The target is a bacterial protein of the DUF1877 family: MSQETATVRATFPSLEWFQALKEIVNGQEAYRRIGTCDTTMGIKIPDLQKFYVVTFEAFEVAEVREATEDEVEDCDFWLEAPYARWKEMLENIKANGKADLQHTLNTLDLEDPEGFARSHDGLRRDAFYRFNQSLQFFFDASAAIETVFVQ

The starting design is a 94-residue minibinder: GWRKTDLKKEKEAEKMNKKEIREEIKKTLEEMKKLEEKYPDIFQGFIAKVIELAEKKAKEIEDLEELKNYFLRIVNHLLDSIYQVEERERRENQ

Modelled complex:
């Protein structure tokens, strides 16, 4: 009669992983209490040649999709790092329930000489900073995914 | 607003040498420190971590153009910090 609660299991990086994250975030009142988030965020993992676009509209994640590199670079901004850095960040979030101070989006941005958050003119990353709490919550929600890493 | 501040700082940095840029970085980090001291519940140590990283990286950067770009990134983190305070105050006044 009773159902066991099931943890979503998904490979990172994959469309399924980002779709799971979208569903988790959209189901959480805490995300909506942060405020609105209106931006397009590209995801670029260059050593695996994996590209995704996440669209935030008002109080929800509206869309996640696979993309081309050009589509990622057309977003308001994109986050770019080698797979190992993504994996390290996500392992930290899983272990702690959220990013610790050494693994926040802001810290990754300041540790990379070229920045974690990028755009073509370097000064158009306003959305990353404006919506930073919503974006950090989005990735912190990955603590609820049983992530399988490809390497 | 913030975009105008970014452009103004970019134009000013174009004329600076490395010593001047390092001084501007120090001033920017001091402003950020004051924000965390005033709003520790908002920042919860995030600004202290930013300052630690930025001071270390700024010392390591030898190329002038890389240092200018790093300074502008630090300015963007200050503007993010200010935005967070303004949003908190806006919500509390509603």
């Amino acid at each position: 009669m009773s159902q066991e609660t099931a943890t979503v299991r998904a490979t990172f990086p994959s469309l399924e992983w980002f779709q799971a994250l979208k569903e988790i975030v959209n189901g959480q009142e805490a995300y909506r209490r942060i405020g609105t988030c209106d931006t397009t965020m590209g995801i670029k993992i260059p050593d695996l040649q994996k590209f995704y676009v996440v669209t935030f509209e008002a109080f929800e994640v509206a869309e996640v999709r696979e993309a081309t590199e050009d589509e990622v670079e057309d977003c308001d901004f994109w986050l770019e790092a080698p797979y190992a850095r993504w994996k390290e960040m996500l392992e930290n979030i899983k272990a702690n329930g959220k990013a610790d101070l050494q693994h926040t989006l802001n810290t990754l941005d300041l540790e990379d000489p070229e920045g974690f958050a990028r755009s073509h003119d370097g000064l158009r990353r306003d959305a990353f900073y404006r919506f930073n709490q919503s974006l950090q919550f989005f990735f912190d929600a990955s603590a609820a995914i049983e992530t399988v890493f490809v390497q | 607003g913030w975009r105008k501040t970014d452009l103004k700082k970019e134009k000013e940095a174009e004329k600076m040498n490395k010593k001047e840029i390092r001084e501007e970085i120090k001033k920017t980090l001091e402003e950020m420190k004051k924000l965390e001291e005033k709003y520790p519940d908002i920042f919860q140590g995030f600004i202290a971590k930013v300052i630690e990283l930025a001071e270390k990286k700024a010392k390591e950067i030898e190329d002038l153009e890389e240092l200018k770009n790093y300074f502008l990134r630090i300015v963007n983190h200050l503007l993010d910090s200010i935005y967070q305070v303004e949003e908190r105050e806006r919500r509390e006044n509603q």

The site mixes hydrophobic and polar chemistry. The binder's third helix lies along the target's L101, T104, T107, L110 and E111, while its fourth covers N106, D109, L110, Y129, R130 and Q133. All structures and outcomes here are computed, with predictions rather than lab measurements deciding how each mutant ranks. Every mutant is built from, and compared with, the current lead, meaning the best design so far.

What does K57R/Y83F do to the starting design? The binder's K57 hydrogen bonds to the backbone of the target's E111, and Y83 rests against the target's R130. Predicted affinity is about the same, so neither mutation is kept. R57 shifts to the target's P113, F83 has no steady partner, and the binder's Y70 loses hold of L110, while its H77 gains a hydrogen bond to N106. The gains and losses may cancel.

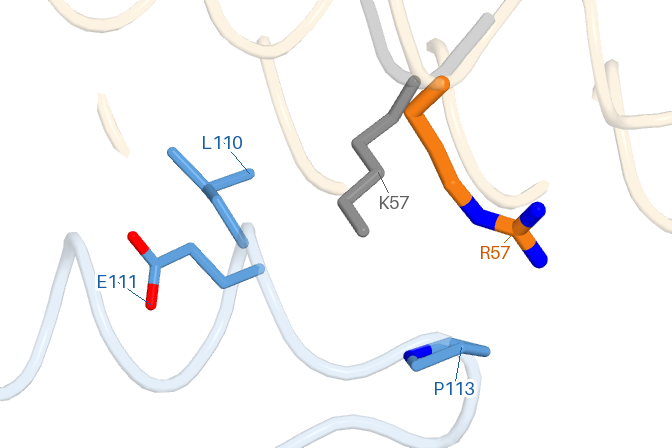
K57R near the target's L110, E111 and P113, with the old side chain gray, the new one orange and target residues blue. Dashes in these pictures mark polar contacts in a single prediction; the text goes by what most predictions agree on, which may be fewer bonds.

How does L53I/N76S fare? L53 sits against the target's T107 and E111, and N76 against its Y129. Predicted affinity is far higher, and this mutant becomes the current lead. I53 additionally reaches the target's L110, S76 stays on Y129, and the binder's R73 forms new hydrogen bonds to Y129 and the A117 backbone, although a few contacts elsewhere drop away. A differently branched side chain and a smaller one may seat the helices better, but their contributions cannot be separated.

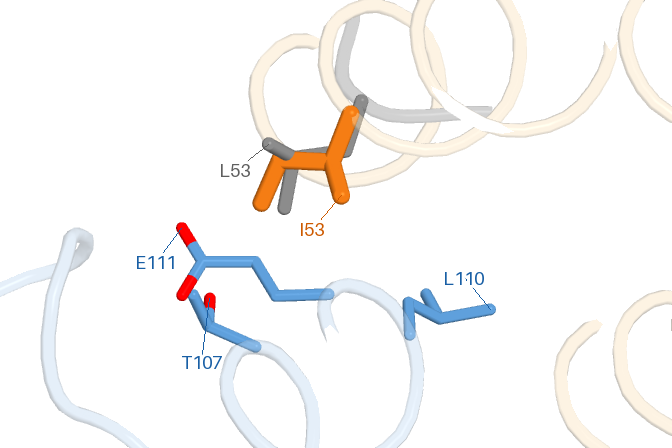
L53I beside the target's T107, L110 and E111.

What happens with K49I, at a lysine that leans on the target's L101? The mutation is predicted to diminish binding sharply and is dropped. The binder can no longer be placed reliably, so there are no contacts to explain why. Perhaps this spot suits a flexible chain with a polar tip better than a short, branched hydrocarbon.

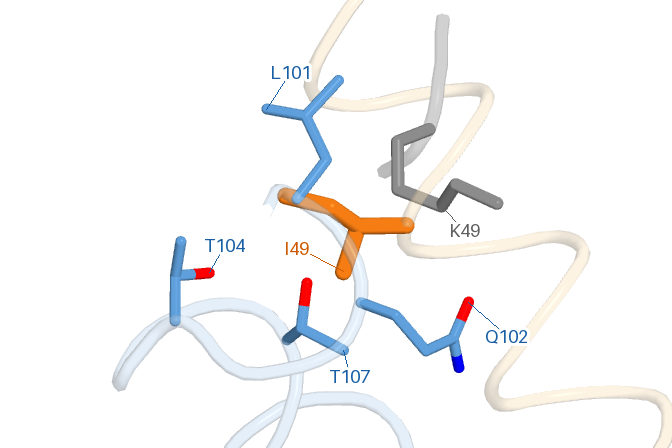
K49I, laid onto the earlier design's pose, near the target's L101, Q102, T104 and T107.

What about D80G, which removes a fourth-helix side chain lying against the target's Y129? It is predicted to boost binding greatly and joins the current lead. G80 only grazes Y129, and the binder's Q84 regains contact with the target's Q133. Glycine usually destabilizes a helix, so a plausible reading is that clearing a carboxylate away from the aromatic ring outweighs that cost.

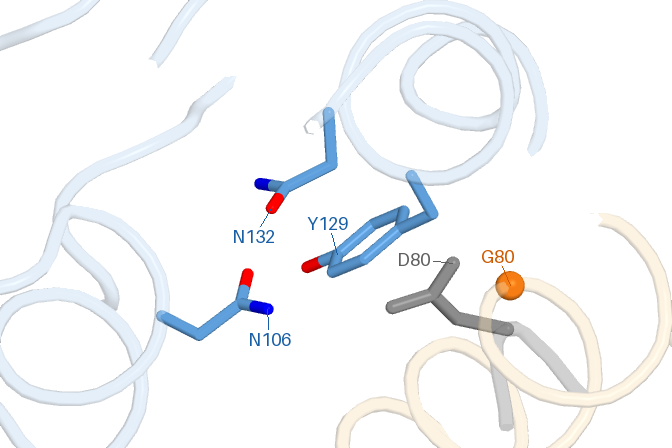
D80G with the target's N106, Y129 and N132.

How does I53T/Q84M compare? I53 touches the target's T107, L110 and E111, and Q84 meets its Q133. Predicted affinity is essentially unchanged, and the current lead stays. T53 keeps L110 and E111, M84 still meets Q133, and the binder's K49 adds a hydrogen bond to the target's Q102. Threonine branches as isoleucine does, which may preserve enough of the fit.

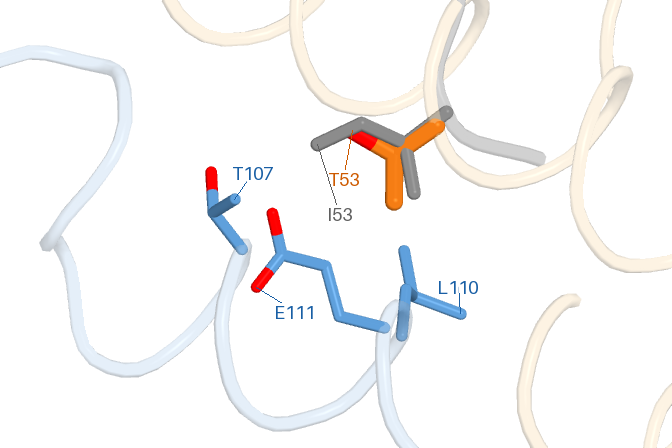
I53T beside the target's T107, L110 and E111.

What comes of D6H/I74R? D6, in the binder's first helix, contacts the target's L123, while I74 just brushes its L110. Predicted affinity is much lower, and both mutations are discarded. No dependable model of the complex emerges. Arginine may be hard to accommodate in a hydrophobic spot beside L110, though the histidine could also be responsible.

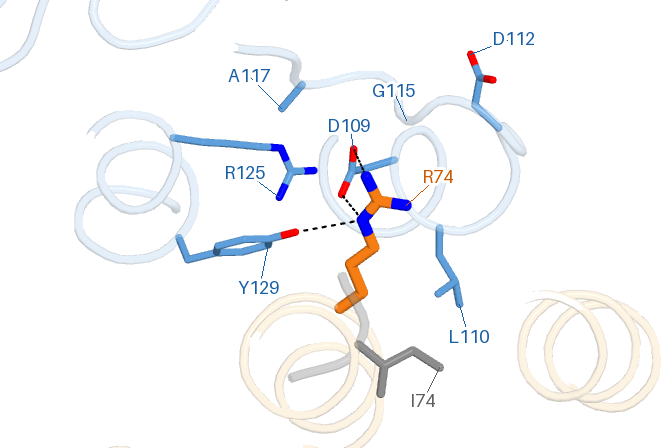
I74R among target residues including D109, L110, R125 and Y129.

Does F46I/V50A change anything? F46 lies on the target's L101 and T104, and V50 on its L110. Predicted binding holds about level, leaving the current lead in place. I46 moves over to the target's N106, and A50 scarcely reaches L110. Apparently neither the ring at 46 nor the full bulk of valine at 50 is essential.

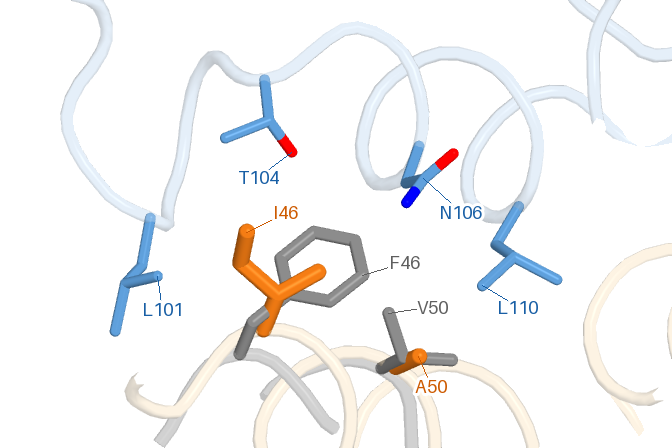
F46I and V50A with the target's L101, T104, N106 and L110.

What is the effect of K57Q/R73N? K57 bonds to the target's E111 backbone. R73 forms a salt bridge with the target's D109 and hydrogen bonds to Y129 and the backbone of E114 and A117, while sitting near the like-charged R125. The pair is predicted to diminish binding greatly and is not kept. Q57 loses its backbone bond, and N73 bonds to R125 and Y129 but no longer to the loop. Arginine's lost reach and charge are a likely cause, although K57Q may contribute.

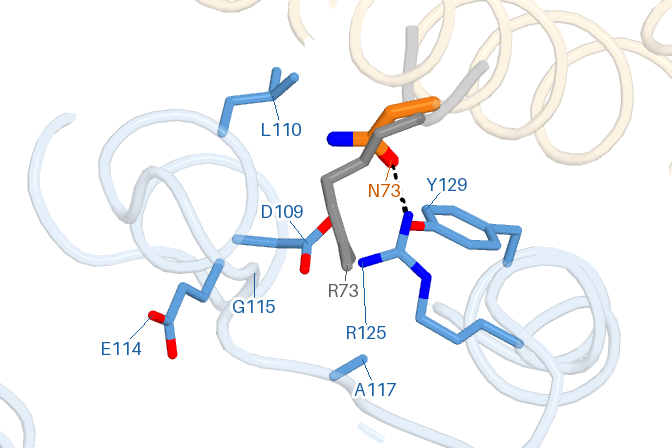
R73N with target residues including D109, E114, A117, R125 and Y129.

And L7I, which reshapes a first-helix leucine resting on the target's L123? Predicted affinity hardly moves, so L7 stays. I7 makes only glancing contact with L123, and the binder's R3 loses touch with it too, suggesting that these particular contacts count for little.

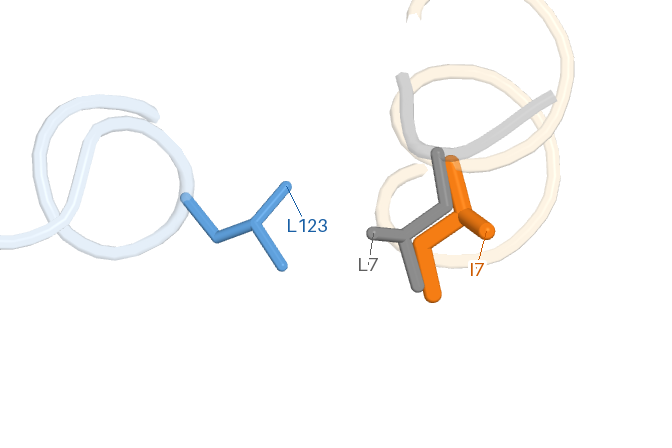
L7I next to the target's L123.

Where does R3W/I53K land? R3 contacts the target's L123, and I53 sits among its T107, L110 and E111. Predicted affinity is far lower, and the current lead stands. The complex is too uncertain to read contacts from. Lysine might seem a partner for E111, but it could also put a charge against L110, and the bulky tryptophan is a suspect as well.

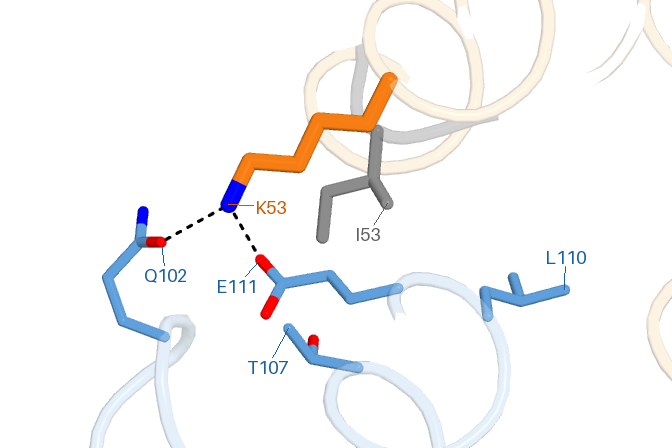
I53K near the target's Q102, T107, L110 and E111.

What if the mutation is R3M alone, replacing that same arginine on the target's L123? There is no appreciable change in predicted affinity, and R3 is retained. M3 leaves L123 and just skims the target's D126, so a positive charge seems dispensable here.

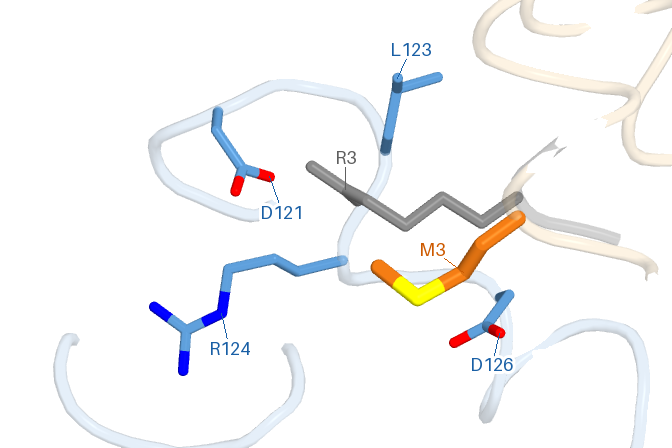
R3M with the target's D121, L123, R124 and D126.

How does R73S do by itself? This is the arginine that links the binder to the target's D109, Y129 and the loop around G115. Predicted affinity is much lower, so the mutation is rejected. S73 makes no lasting contact with the target, and the binder's D6 ends up near the like-charged D126. With nothing else mutated, the loss traces to position 73, probably because serine is too short to reach arginine's partners and cannot form the salt bridge.

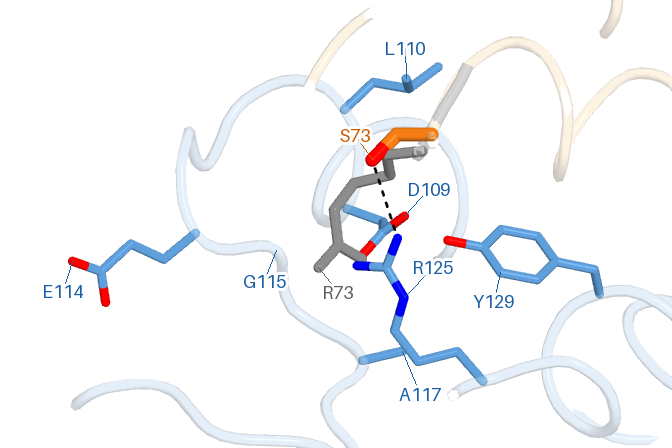
R73S with target residues including D109, E114, G115, A117 and Y129.

What does V50L/R73N bring? V50 touches the target's L110, and R73 holds the salt bridge and loop bonds just described. This mutant is predicted to diminish binding steeply and is set aside. L50 reaches the target's N106 as well as L110, and N73 hydrogen bonds to D109, R125 and Y129, but the binder's R3, D6 and L7 all leave L123. V50L may play a part, yet every mutant lacking R73 has fared badly, suggesting that neutral hydrogen bonds cannot replace its network.

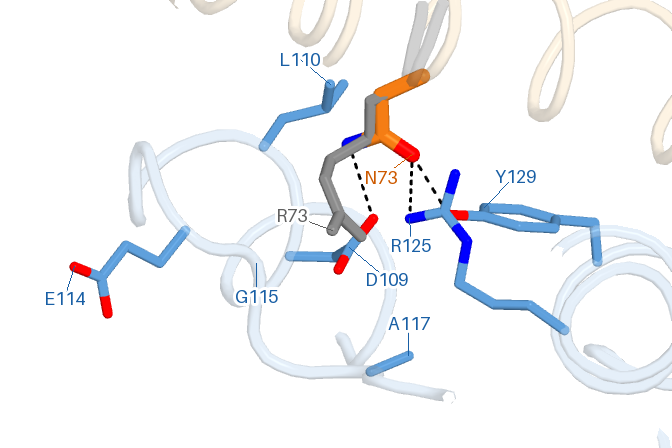
R73N among target residues including D109, L110, R125 and Y129.

Does it matter if F46Y adds a hydroxyl to the ring lying on the target's L101 and T104? Predicted affinity is much the same, and the current lead is unchanged. Y46 keeps L101, loses T104 and gains no hydrogen bond to the target, so the hydroxyl appears to go unused.

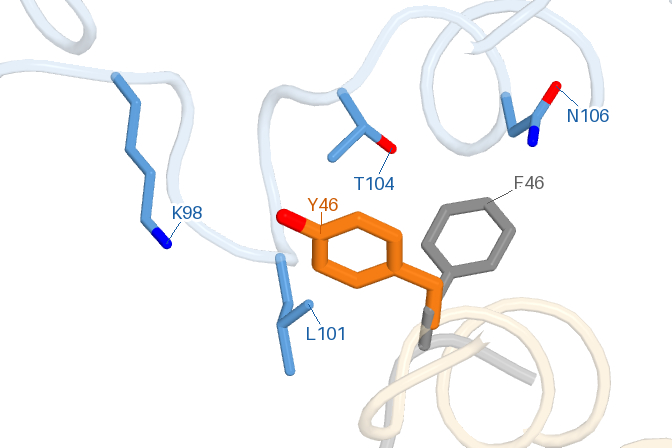
F46Y near the target's K98, L101, T104 and N106.

How about D6Y/F46E? D6 meets the target's L123, and F46 its L101 and T104. Predicted affinity is higher, making this mutant the current lead. Y6 spreads over the target's G122 and L123, while E46 lies against L101 and N106 and hydrogen bonds to T104 and N106. The broader packing and the new polar bonds could both help, and neither mutation was tried alone.

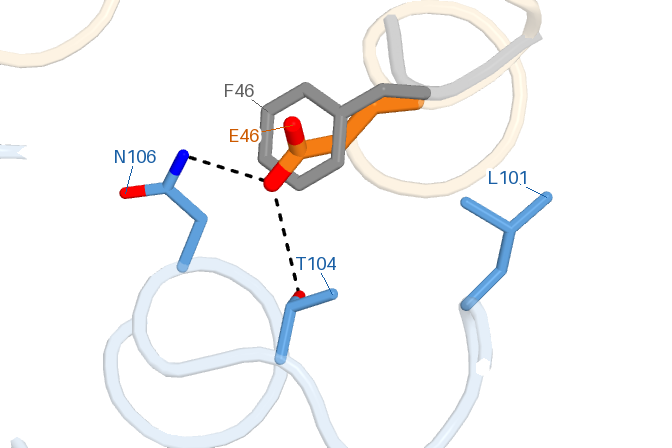
F46E with the target's L101, T104 and N106.

The best design overall carries D6Y/F46E/L53I/N76S/D80G, with a confidently modelled interface and far higher predicted affinity than the start: GWRKTYLKKEKEAEKMNKKEIREEIKKTLEEMKKLEEKYPDIFQGEIAKVIEIAEKKAKEIEDLEELKNYFLRIVSHLLGSIYQVEERERRENQ

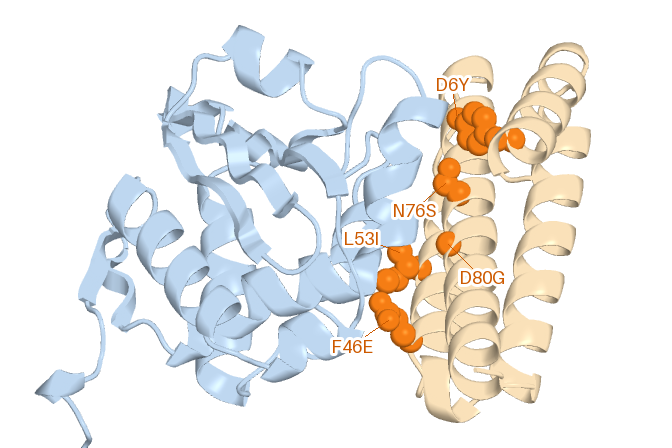
The whole final complex, with the target pale blue, the binder pale orange and side chains that differ from the start as orange spheres.

So what does this target want from a binder? The predictions most clearly favor arginine at 73, long enough to pair with the target's D109 while bonding to Y129 and the loop backbone. Around it, the binder's Y70 and H77 engage L110 and D109, though neither was varied. Facing the target's Y129, small neutral residues are favored: glycine at 80 on its own evidence, and serine at 76 in combination with I53.

On the binder's third helix, the predictions favor keeping K49 against the target's L101 and placing a compact, branched, uncharged residue at 53 beside L110. Glutamate at 46, bonding to the target's T104 and N106, does well together with tyrosine at 6 over L123. Binder positions 3, 7, 50, 57, 83 and 84 each tolerate some change. The clearest things to avoid are a short side chain at 73, isoleucine at 49 and aspartate at 80. Positive charges at 53 or 74 also look risky, although each was seen only alongside another mutation.